Client: What surface does this nanobody cover?

Consultant: A patch of helices, strands and adjoining loops on a NusG-like N-terminal domain-containing protein from Methylobacterium, mixing charged and hydrophobic side chains.

Client: Here are the sequences, numbered sequentially rather than by an antibody scheme.

Target: MAQAAGEPNPVRWHAAVTNPGCELSVRDAMARRGVDTVLPMLRFWRVQNRKRIVAERPLMARVVLFGLDPSTQNVAGIYGLERIVRGASDRWAVLNQGEVQDLRMRILRGEFDATLRDSHPYIEVPPLIRHLVAIGALPYSATCTHSAAKRLGLKFKEVA

Starting nanobody: EVQLVESGGGLVQPGGSLTLSCAASGSSGVKFEMAWYRQAPGKKRELVAGIGLSQSTFYMDSVKGRFTISRDNAKNSVYLQMNSLRAEDTAVYYCAALLGGLNFLLYWGQGTLVTVSS

Folding the sequences together gives this model.
């Protein structure tokens, strides 16, 4: 079987809702099982007592995206995992793979890390986040986007 | 602690090929998303390609169709097959690993130099 540079693969992408503050530990538990994860973090400088420190927060509070092959993998029993986001049919909502890959690439390029740059061009809101908000899986207030990003020196371009 | 060691760099003519390797050591069963970055003289380090735990891959547009990333999970190793090399591919190439629970905690190798020159 030929190995492809891009993938048509059986991995399906879903969104997990975690207990508050468990985003990183849930992602780590999934990764230990070989499950692919996407957890975008805003990273920024914060001044505390004249000292600059690095601070981080999830771009999407309480949400971890994960991709698995259901025939060989599962996420059952992970501490701090509250539920999996379901679609209208009461089955796990399946996320668009291209949108997930766009987000992975943007994370790896450092787009959400304000400590890496001196100026901040407007950043387009990831299509996946817009989709999650649009279907009601993620309230807009649960994203660290417009107002929080502005306080941190990041700018998100509003979608027309 | 994780240590990454790159190898396979060298001098190659335009149109030529190289395979870069990266071996990870010191991990105790922790699995990582792996990526290759490169830094040309006087430029910022840039992402080249990445590969997830499920072996899904992605590439920057400038290398799509020419470079192939792969991994051997049993050996904790990642490879970058570089074909149709061009002068602008000249750079120090770095292997990077993202620790599963920490998006911004990257482990880096020391780099391997690739020079594409007549």
């Amino acid at each position: 079987m030929a190995q492809a540079a891009g993938e048509p693969n059986p991995v399906r992408w879903h969104a997990a809702v975690t207990n508050p503050g468990c985003e990183l530990s849930v992602r780590d538990a999934m990764a230990r099982r070989g499950v692919d994860t996407v957890l975008p973090m805003l990273r920024f400088w914060r001044v505390q007592n004249r000292k600059r420190i690095v601070a981080e927060r999830p771009l999407m509070a309480r949400v971890v995206l994960f991709g698995l092959d259901p025939s060989t993998q599962n996420v059952a029993g992970i501490y701090g995992l509250e539920r999996i986001v379901r679609g209208a049919s009461d089955r796990w909502a399946v996320l668009n793979q291209g949108e997930v890959q766009d987000l992975r690439m943007r994370i790896l390029r450092g787009e959400f890390d304000a400590t890496l740059r001196d100026s901040h061009p407007y950043i387009e809101v990831p299509p996946l986040i817009r989709h999650l908000v649009a279907i009601g899986a993620l309230p807009y207030s649960a994203t660290c986007t417009h107002s929080a990003a502005k306080r941190l020196g990041l700018k998100f371009k509003e979608v027309a | 602690e994780v240590q990454l060691v790159e190898s396979g760099g060298g001098l190659v003519q335009p149109g030529g090929s190289l395979t870069l390797s990266c071996a990870a050591s010191g991990s105790s069963g922790v699995k990582f998303e792996m990526a290759w970055y490169r830094q040309a003289p006087g430029k910022k380090r840039e992402l080249v390609a990445g590969i997830g735990l499920s072996q899904s891959t992605f590439y920057m547009d400038s290398v799509k169709g020419r470079f192939t990333i792969s991994r051997d999970n049993a050996k904790n190793s990642v490879y970058l097959q570089m074909n149709s090399l061009r002068a602008e591919d000249t750079a120090v190439y770095y292997c990077a690993a993202l620790l599963g629970g920490l998006n911004f905690l990257l482990y880096w190798g020391q780099g391997t130099l690739v020079t594409v020159s007549s």

Consultant: Every structure and binding effect here is a model's prediction, not a measurement. Each mutant is built on, and compared with, the incumbent, the best design so far.

Client: What does Y59W do? In the binder's CDR2, Y59 only grazes target M105.

Consultant: It is predicted to be neutral, so Y59 stays. Tryptophan merely brushes target Q3 and M105, probably too lightly to matter.

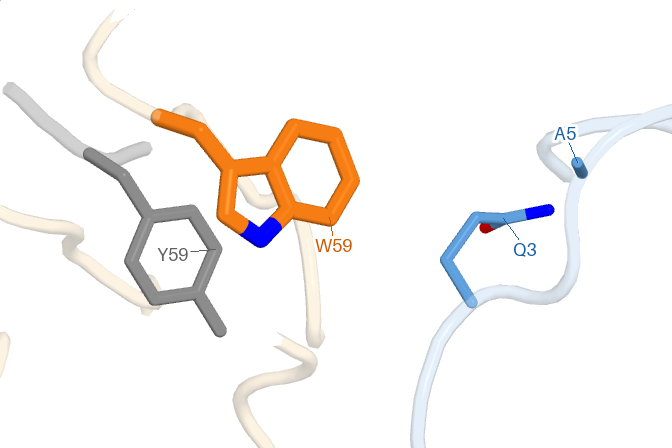
Y59W beside target Q3 and A5, with the old side chain gray, the new one orange and target residues blue. Only one of the repeated predictions is pictured each time, with dashes for its possible hydrogen bonds; the text counts only contacts that most of the models share.

Client: And L53H? This CDR2 leucine rests against target A31, G34 and V35, its backbone hydrogen-bonded to D36.

Consultant: The mutant is more likely to bind, by the model, and becomes the incumbent. Histidine keeps the D36 bond and G34 packing, and adds a hydrogen bond to G34's backbone. Binder K31 and L99 gain packing against target G34 and R27, respectively. A polar ring may suit this loop's exposed backbone.

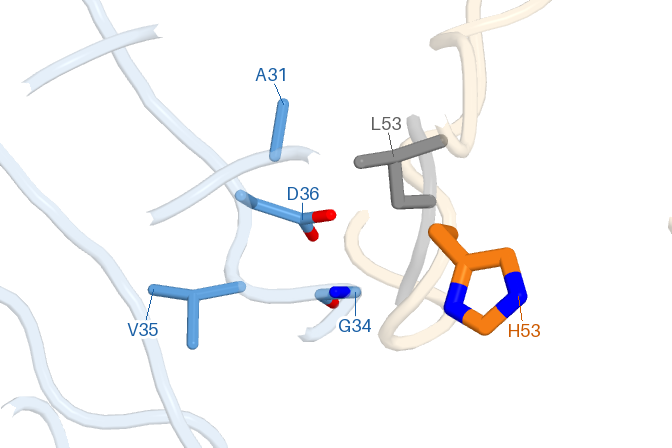
L53H with target A31, G34, V35 and D36.

Client: What about G52D with L99F? Binder G52 skims target D36 and R104, while L99, in CDR3, leans on R27.

Consultant: The pair is predicted to be strongly deleterious, and the model cannot place the binder reliably. Aspartate might crowd and repel target D36, but the two mutations' effects cannot be separated.

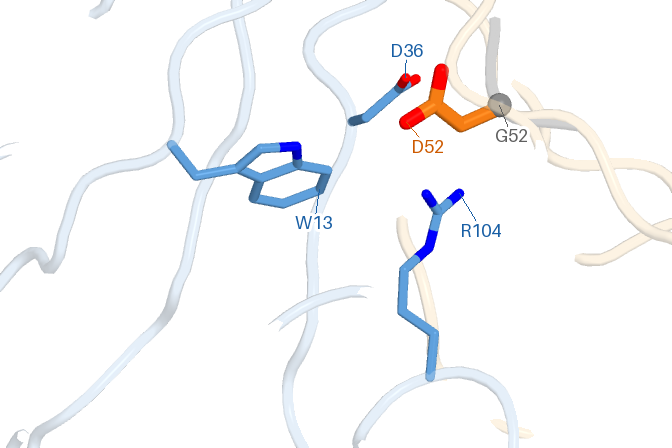
G52D laid onto the earlier design's pose, with target W13, D36 and R104.

Client: How do K31H and G101W fare? In CDR1, K31 shares a backbone hydrogen bond with target A31 and contacts G34. In CDR3, G101 lightly touches target T37, L39, P40, M41 and I107.

Consultant: By the model, this mutant is less likely to bind. H31 bonds to target R32's backbone and packs against R32 and G34, while W101 meets D28 and makes a backbone bond to R27. The binder shifts, and its N103 gains a bond to target R27 as L99 loses its packing there. The contacts alone don't explain the decline.

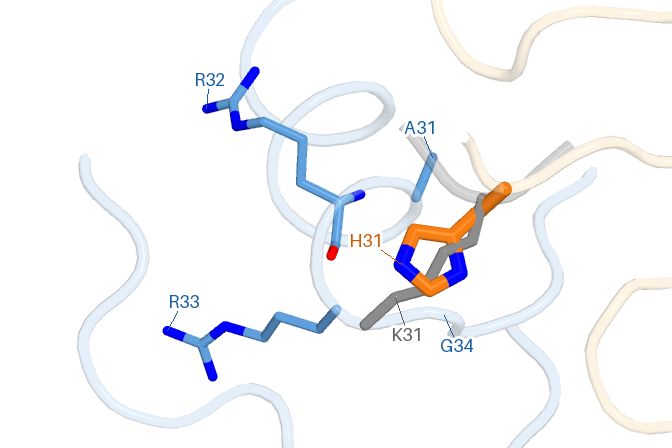
K31H with target A31, R32, R33 and G34.

Client: And G100V with L102E, both in CDR3? G100 sits loosely by target R27, T37 and L39, and L102 by R27, L39, I107 and L108.

Consultant: Together they are predicted to be beneficial, and both carry forward. V100 packs against target A31, while E102 has no lasting partner. The pose shifts: binder S54 and S56 gain contacts with target D36, and T57 with Q101, while binder K31, L98 and L99 lose packing. Closer CDR2 engagement may be the benefit, though neither mutation can take sole credit.

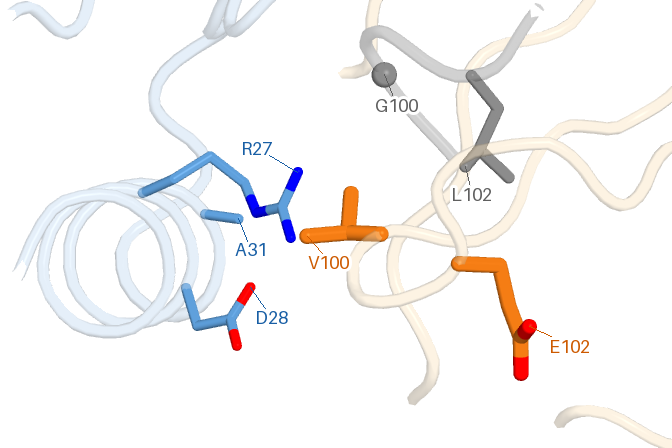
G100V and L102E, the old binder laid onto the new pose, with target R27, D28 and A31.

Client: What happens with G52S and S56N in CDR2? G52 just reaches target D36 and R104, and S56 hydrogen-bonds to both.

Consultant: The mutant is far less likely to bind, by the model, and has no dependable pose. Two larger side chains may overcrowd that spot.

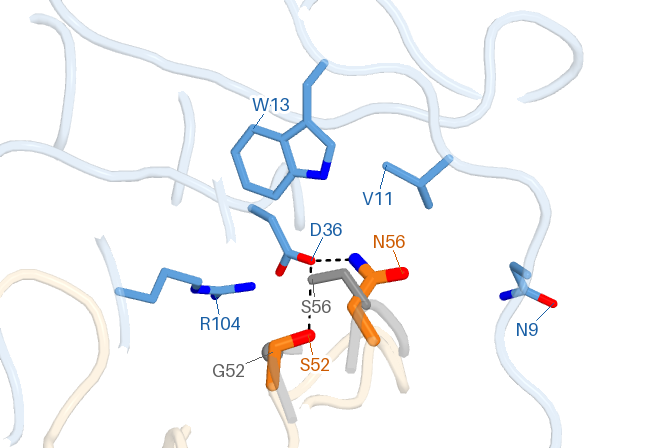
S56N and G52S with target N9, V11, W13, D36 and R104.

Client: And S56N alone? The serine holds target D36 through both backbone and side chain, besides bonding to R104.

Consultant: It is predicted to be strongly deleterious. Asparagine keeps only the R104 bond. Binder S54 also loses its packing against target D36 and its bond to Q73, and binder T57 its bond to Q101. Serine's small size seems to let this whole network form.

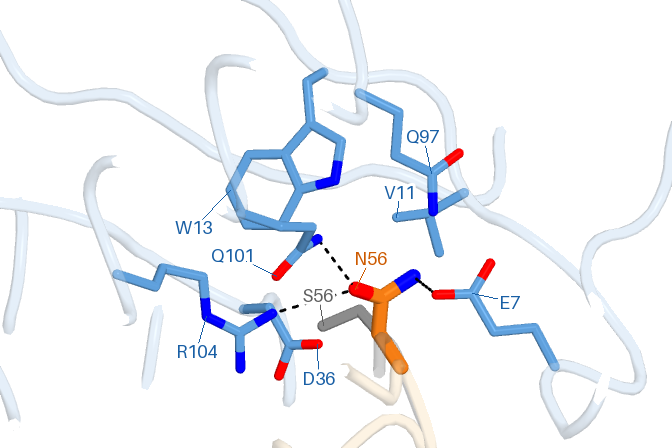
S56N with target E7, V11, W13, D36, Q97, Q101 and R104.

Client: What about L106F? This CDR3 leucine hardly contacts target L108.

Consultant: Binding is much less likely, by the model. Phenylalanine does pack against L108, and binder S56 gains contact with target V11, but framework L47 loses target R109. The ring may disturb the neighbouring framework's fit, although these contacts hardly explain so large a drop.

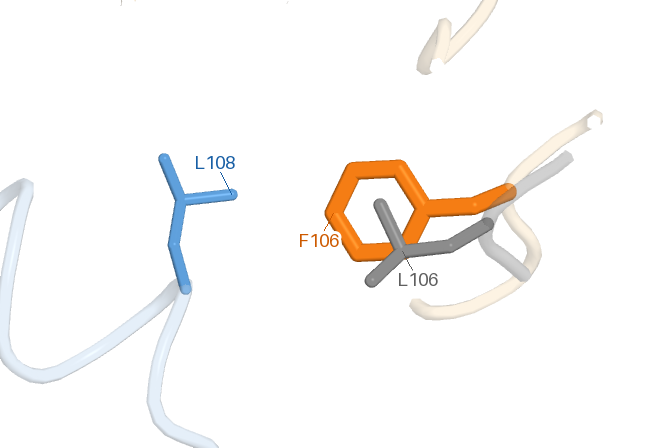
L106F with target L108.

Client: How about G52S with S54V? G52 lies lightly against target D36 and R104. Its CDR2 neighbour S54 hydrogen-bonds to target G34, D36 and Q73, and packs against D36.

Consultant: This combination is predicted to be highly deleterious, with no trustworthy placement. Valine lacks serine's hydroxyl and adds bulk, but G52S could also be responsible.

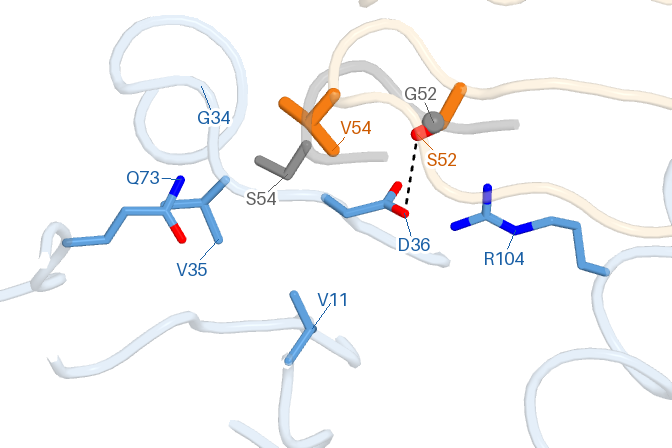
S54V and G52S with target V11, G34, V35, D36, Q73 and R104.

Client: And G101S with L106F? Binder G101 grazes target R27 and D28, as L106 does L108.

Consultant: The mutant is less likely to bind than the incumbent, by the model. S101 remains a marginal contact, F106 again meets target L108, and binder S56 and V100 gain contacts with target V11 and R27, respectively. The drop is milder than with L106F alone, so serine may partly compensate.

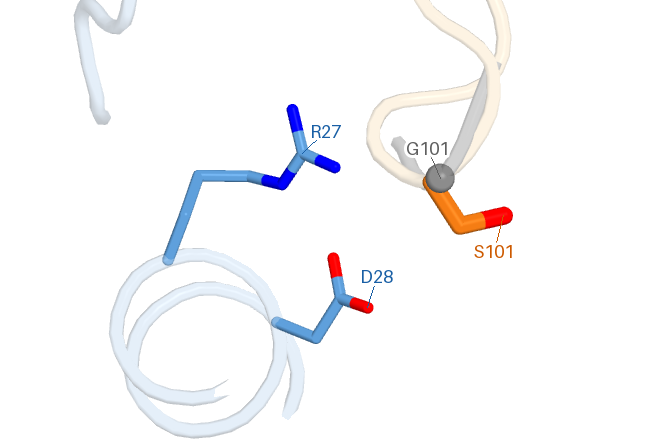
G101S with target R27 and D28.

Client: What of F58Q with G101N? In CDR2, F58 lies across target Q101, R104, M105 and L108, whereas binder G101 only brushes R27 and D28.

Consultant: They are predicted to be strongly deleterious, leaving the pose uncertain. Losing the aromatic cover on that helix is a plausible cause, though G101N may contribute.

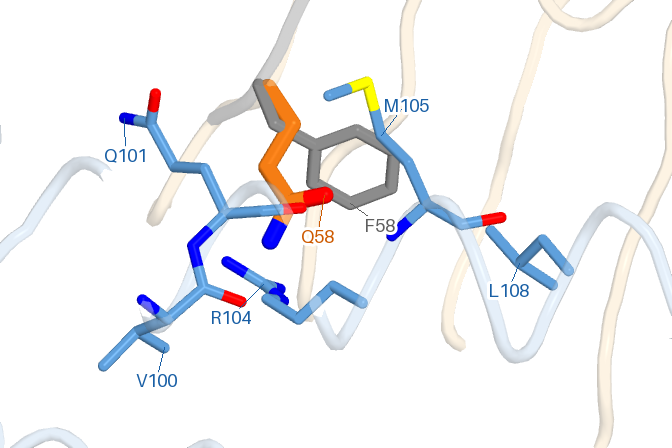
F58Q laid onto the earlier design's pose, with target V100, Q101, R104, M105 and L108.

Client: What does G52S do by itself, given glycine's faint contact with target D36 and R104?

Consultant: By the model, it makes the nanobody far less likely to bind. Serine gains a hydrogen bond to D36, but the pose shifts. Binder H53 and S56 lose their backbone bonds to D36, and S54 its bond to target Q73. Every mutant replacing G52 fares badly, suggesting that the loop needs glycine's small size or flexibility.

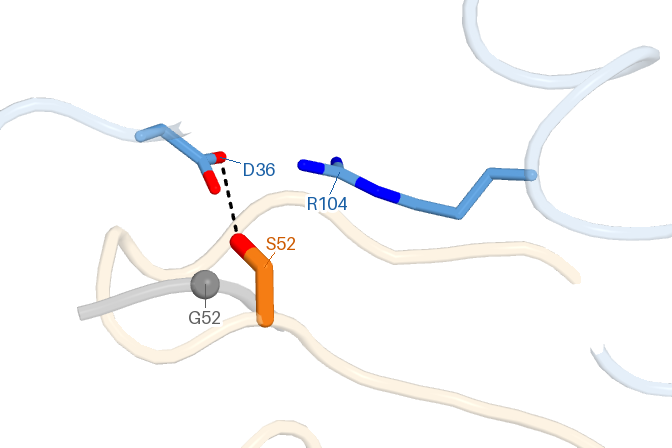
G52S with target D36 and R104.

Client: And F104K? This CDR3 ring nestles among target M41, L42, R43, E56 and D113.

Consultant: The mutation is predicted to be severely deleterious. Lysine puts a positive charge near target R43, binder N103 loses its bonds to target R27 and E56, and framework L47 loses R109. Repulsion and lost ring packing probably outweigh the new contacts made by binder K31, G101 and L105.

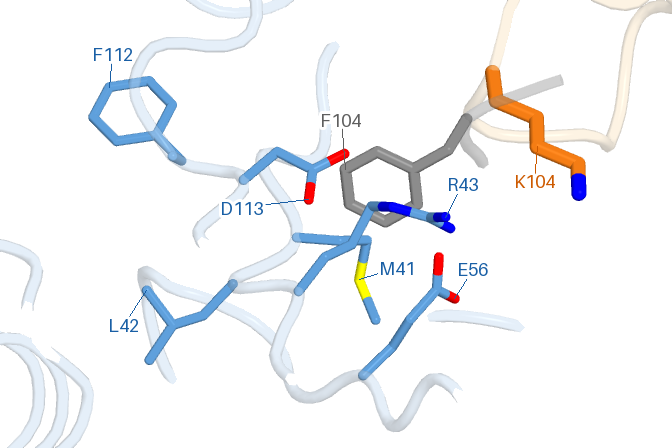
F104K with target M41, L42, R43, E56, F112 and D113.

Client: How about T57Y with Y59F in CDR2? T57's backbone bonds to target Q101, and Y59 skims M105.

Consultant: This mutant is more likely to bind, by the model, and becomes the incumbent. Y57 keeps the Q101 bond, packs against target Q3, N9 and P10, and hydrogen-bonds to Q3 and, through its backbone, N9. Binder S56 gains a backbone bond to target R104, while S54 loses its D36 packing. F59 still only skims M105. Reaching the target's N-terminal loop plausibly helps, but neither mutation appears alone.

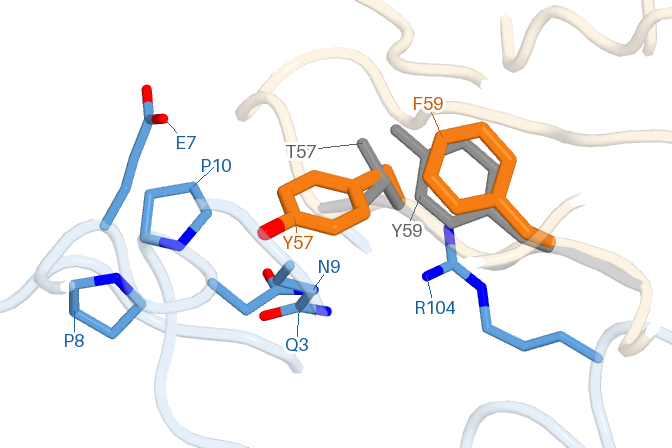
T57Y and Y59F with target Q3, E7, P8, N9, P10 and R104.

Client: And Q55N? This CDR2 glutamine makes glancing contact with target N9, P10 and D36.

Consultant: It is predicted to be neutral, and the incumbent stands. Asparagine brushes the same residues plus target A2, and binder F104 picks up target L42. Neither amide seems to contribute much.

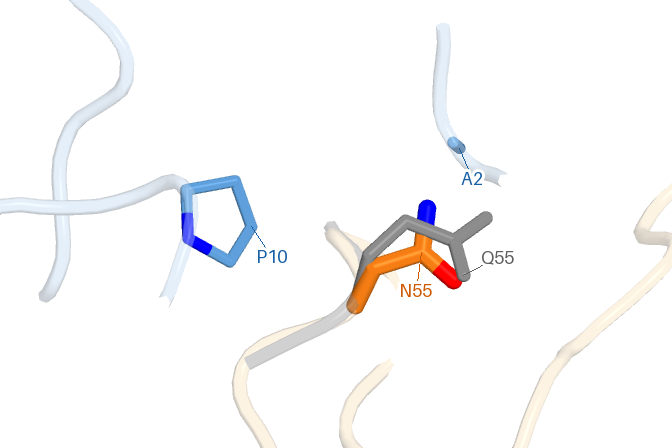
Q55N with target A2 and P10.

Client: Which design comes out best?

Consultant: The one carrying L53H, T57Y, Y59F, G100V and L102E. By the model, it is far more likely to bind than the starting nanobody, and its interface is confidently predicted.

Final design: EVQLVESGGGLVQPGGSLTLSCAASGSSGVKFEMAWYRQAPGKKRELVAGIGHSQSYFFMDSVKGRFTISRDNAKNSVYLQMNSLRAEDTAVYYCAALLVGENFLLYWGQGTLVTVSS

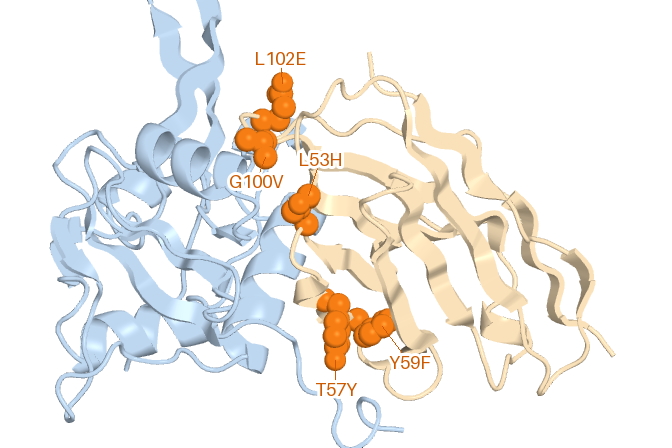
The final complex, with the target pale blue, the binder pale orange and side chains that differ from the start as orange spheres.

Client: So what does this target want from a binder?

Consultant: The predictions favor a CDR2 fitted closely around target D36 and R104: glycine at 52, small hydrogen-bonding serines at 54 and 56, and histidine at 53 beside target G34. Around that core they favor aromatic rings, with F58 on the helix bearing target M105 and L108, F104 against target M41 and R43, and probably Y57 against the N-terminal loop. In support, binder V100 covers target A31, E33 forms a salt bridge with target R104, N103 bonds to target R27 and E56, and framework Y37 and L47 hold target L108.

They disfavor enlarging binder positions 52 or 56, placing a positive charge near target R43, and putting phenylalanine at 106. An added contact is a poor trade when it unsettles the hydrogen bonds around target D36.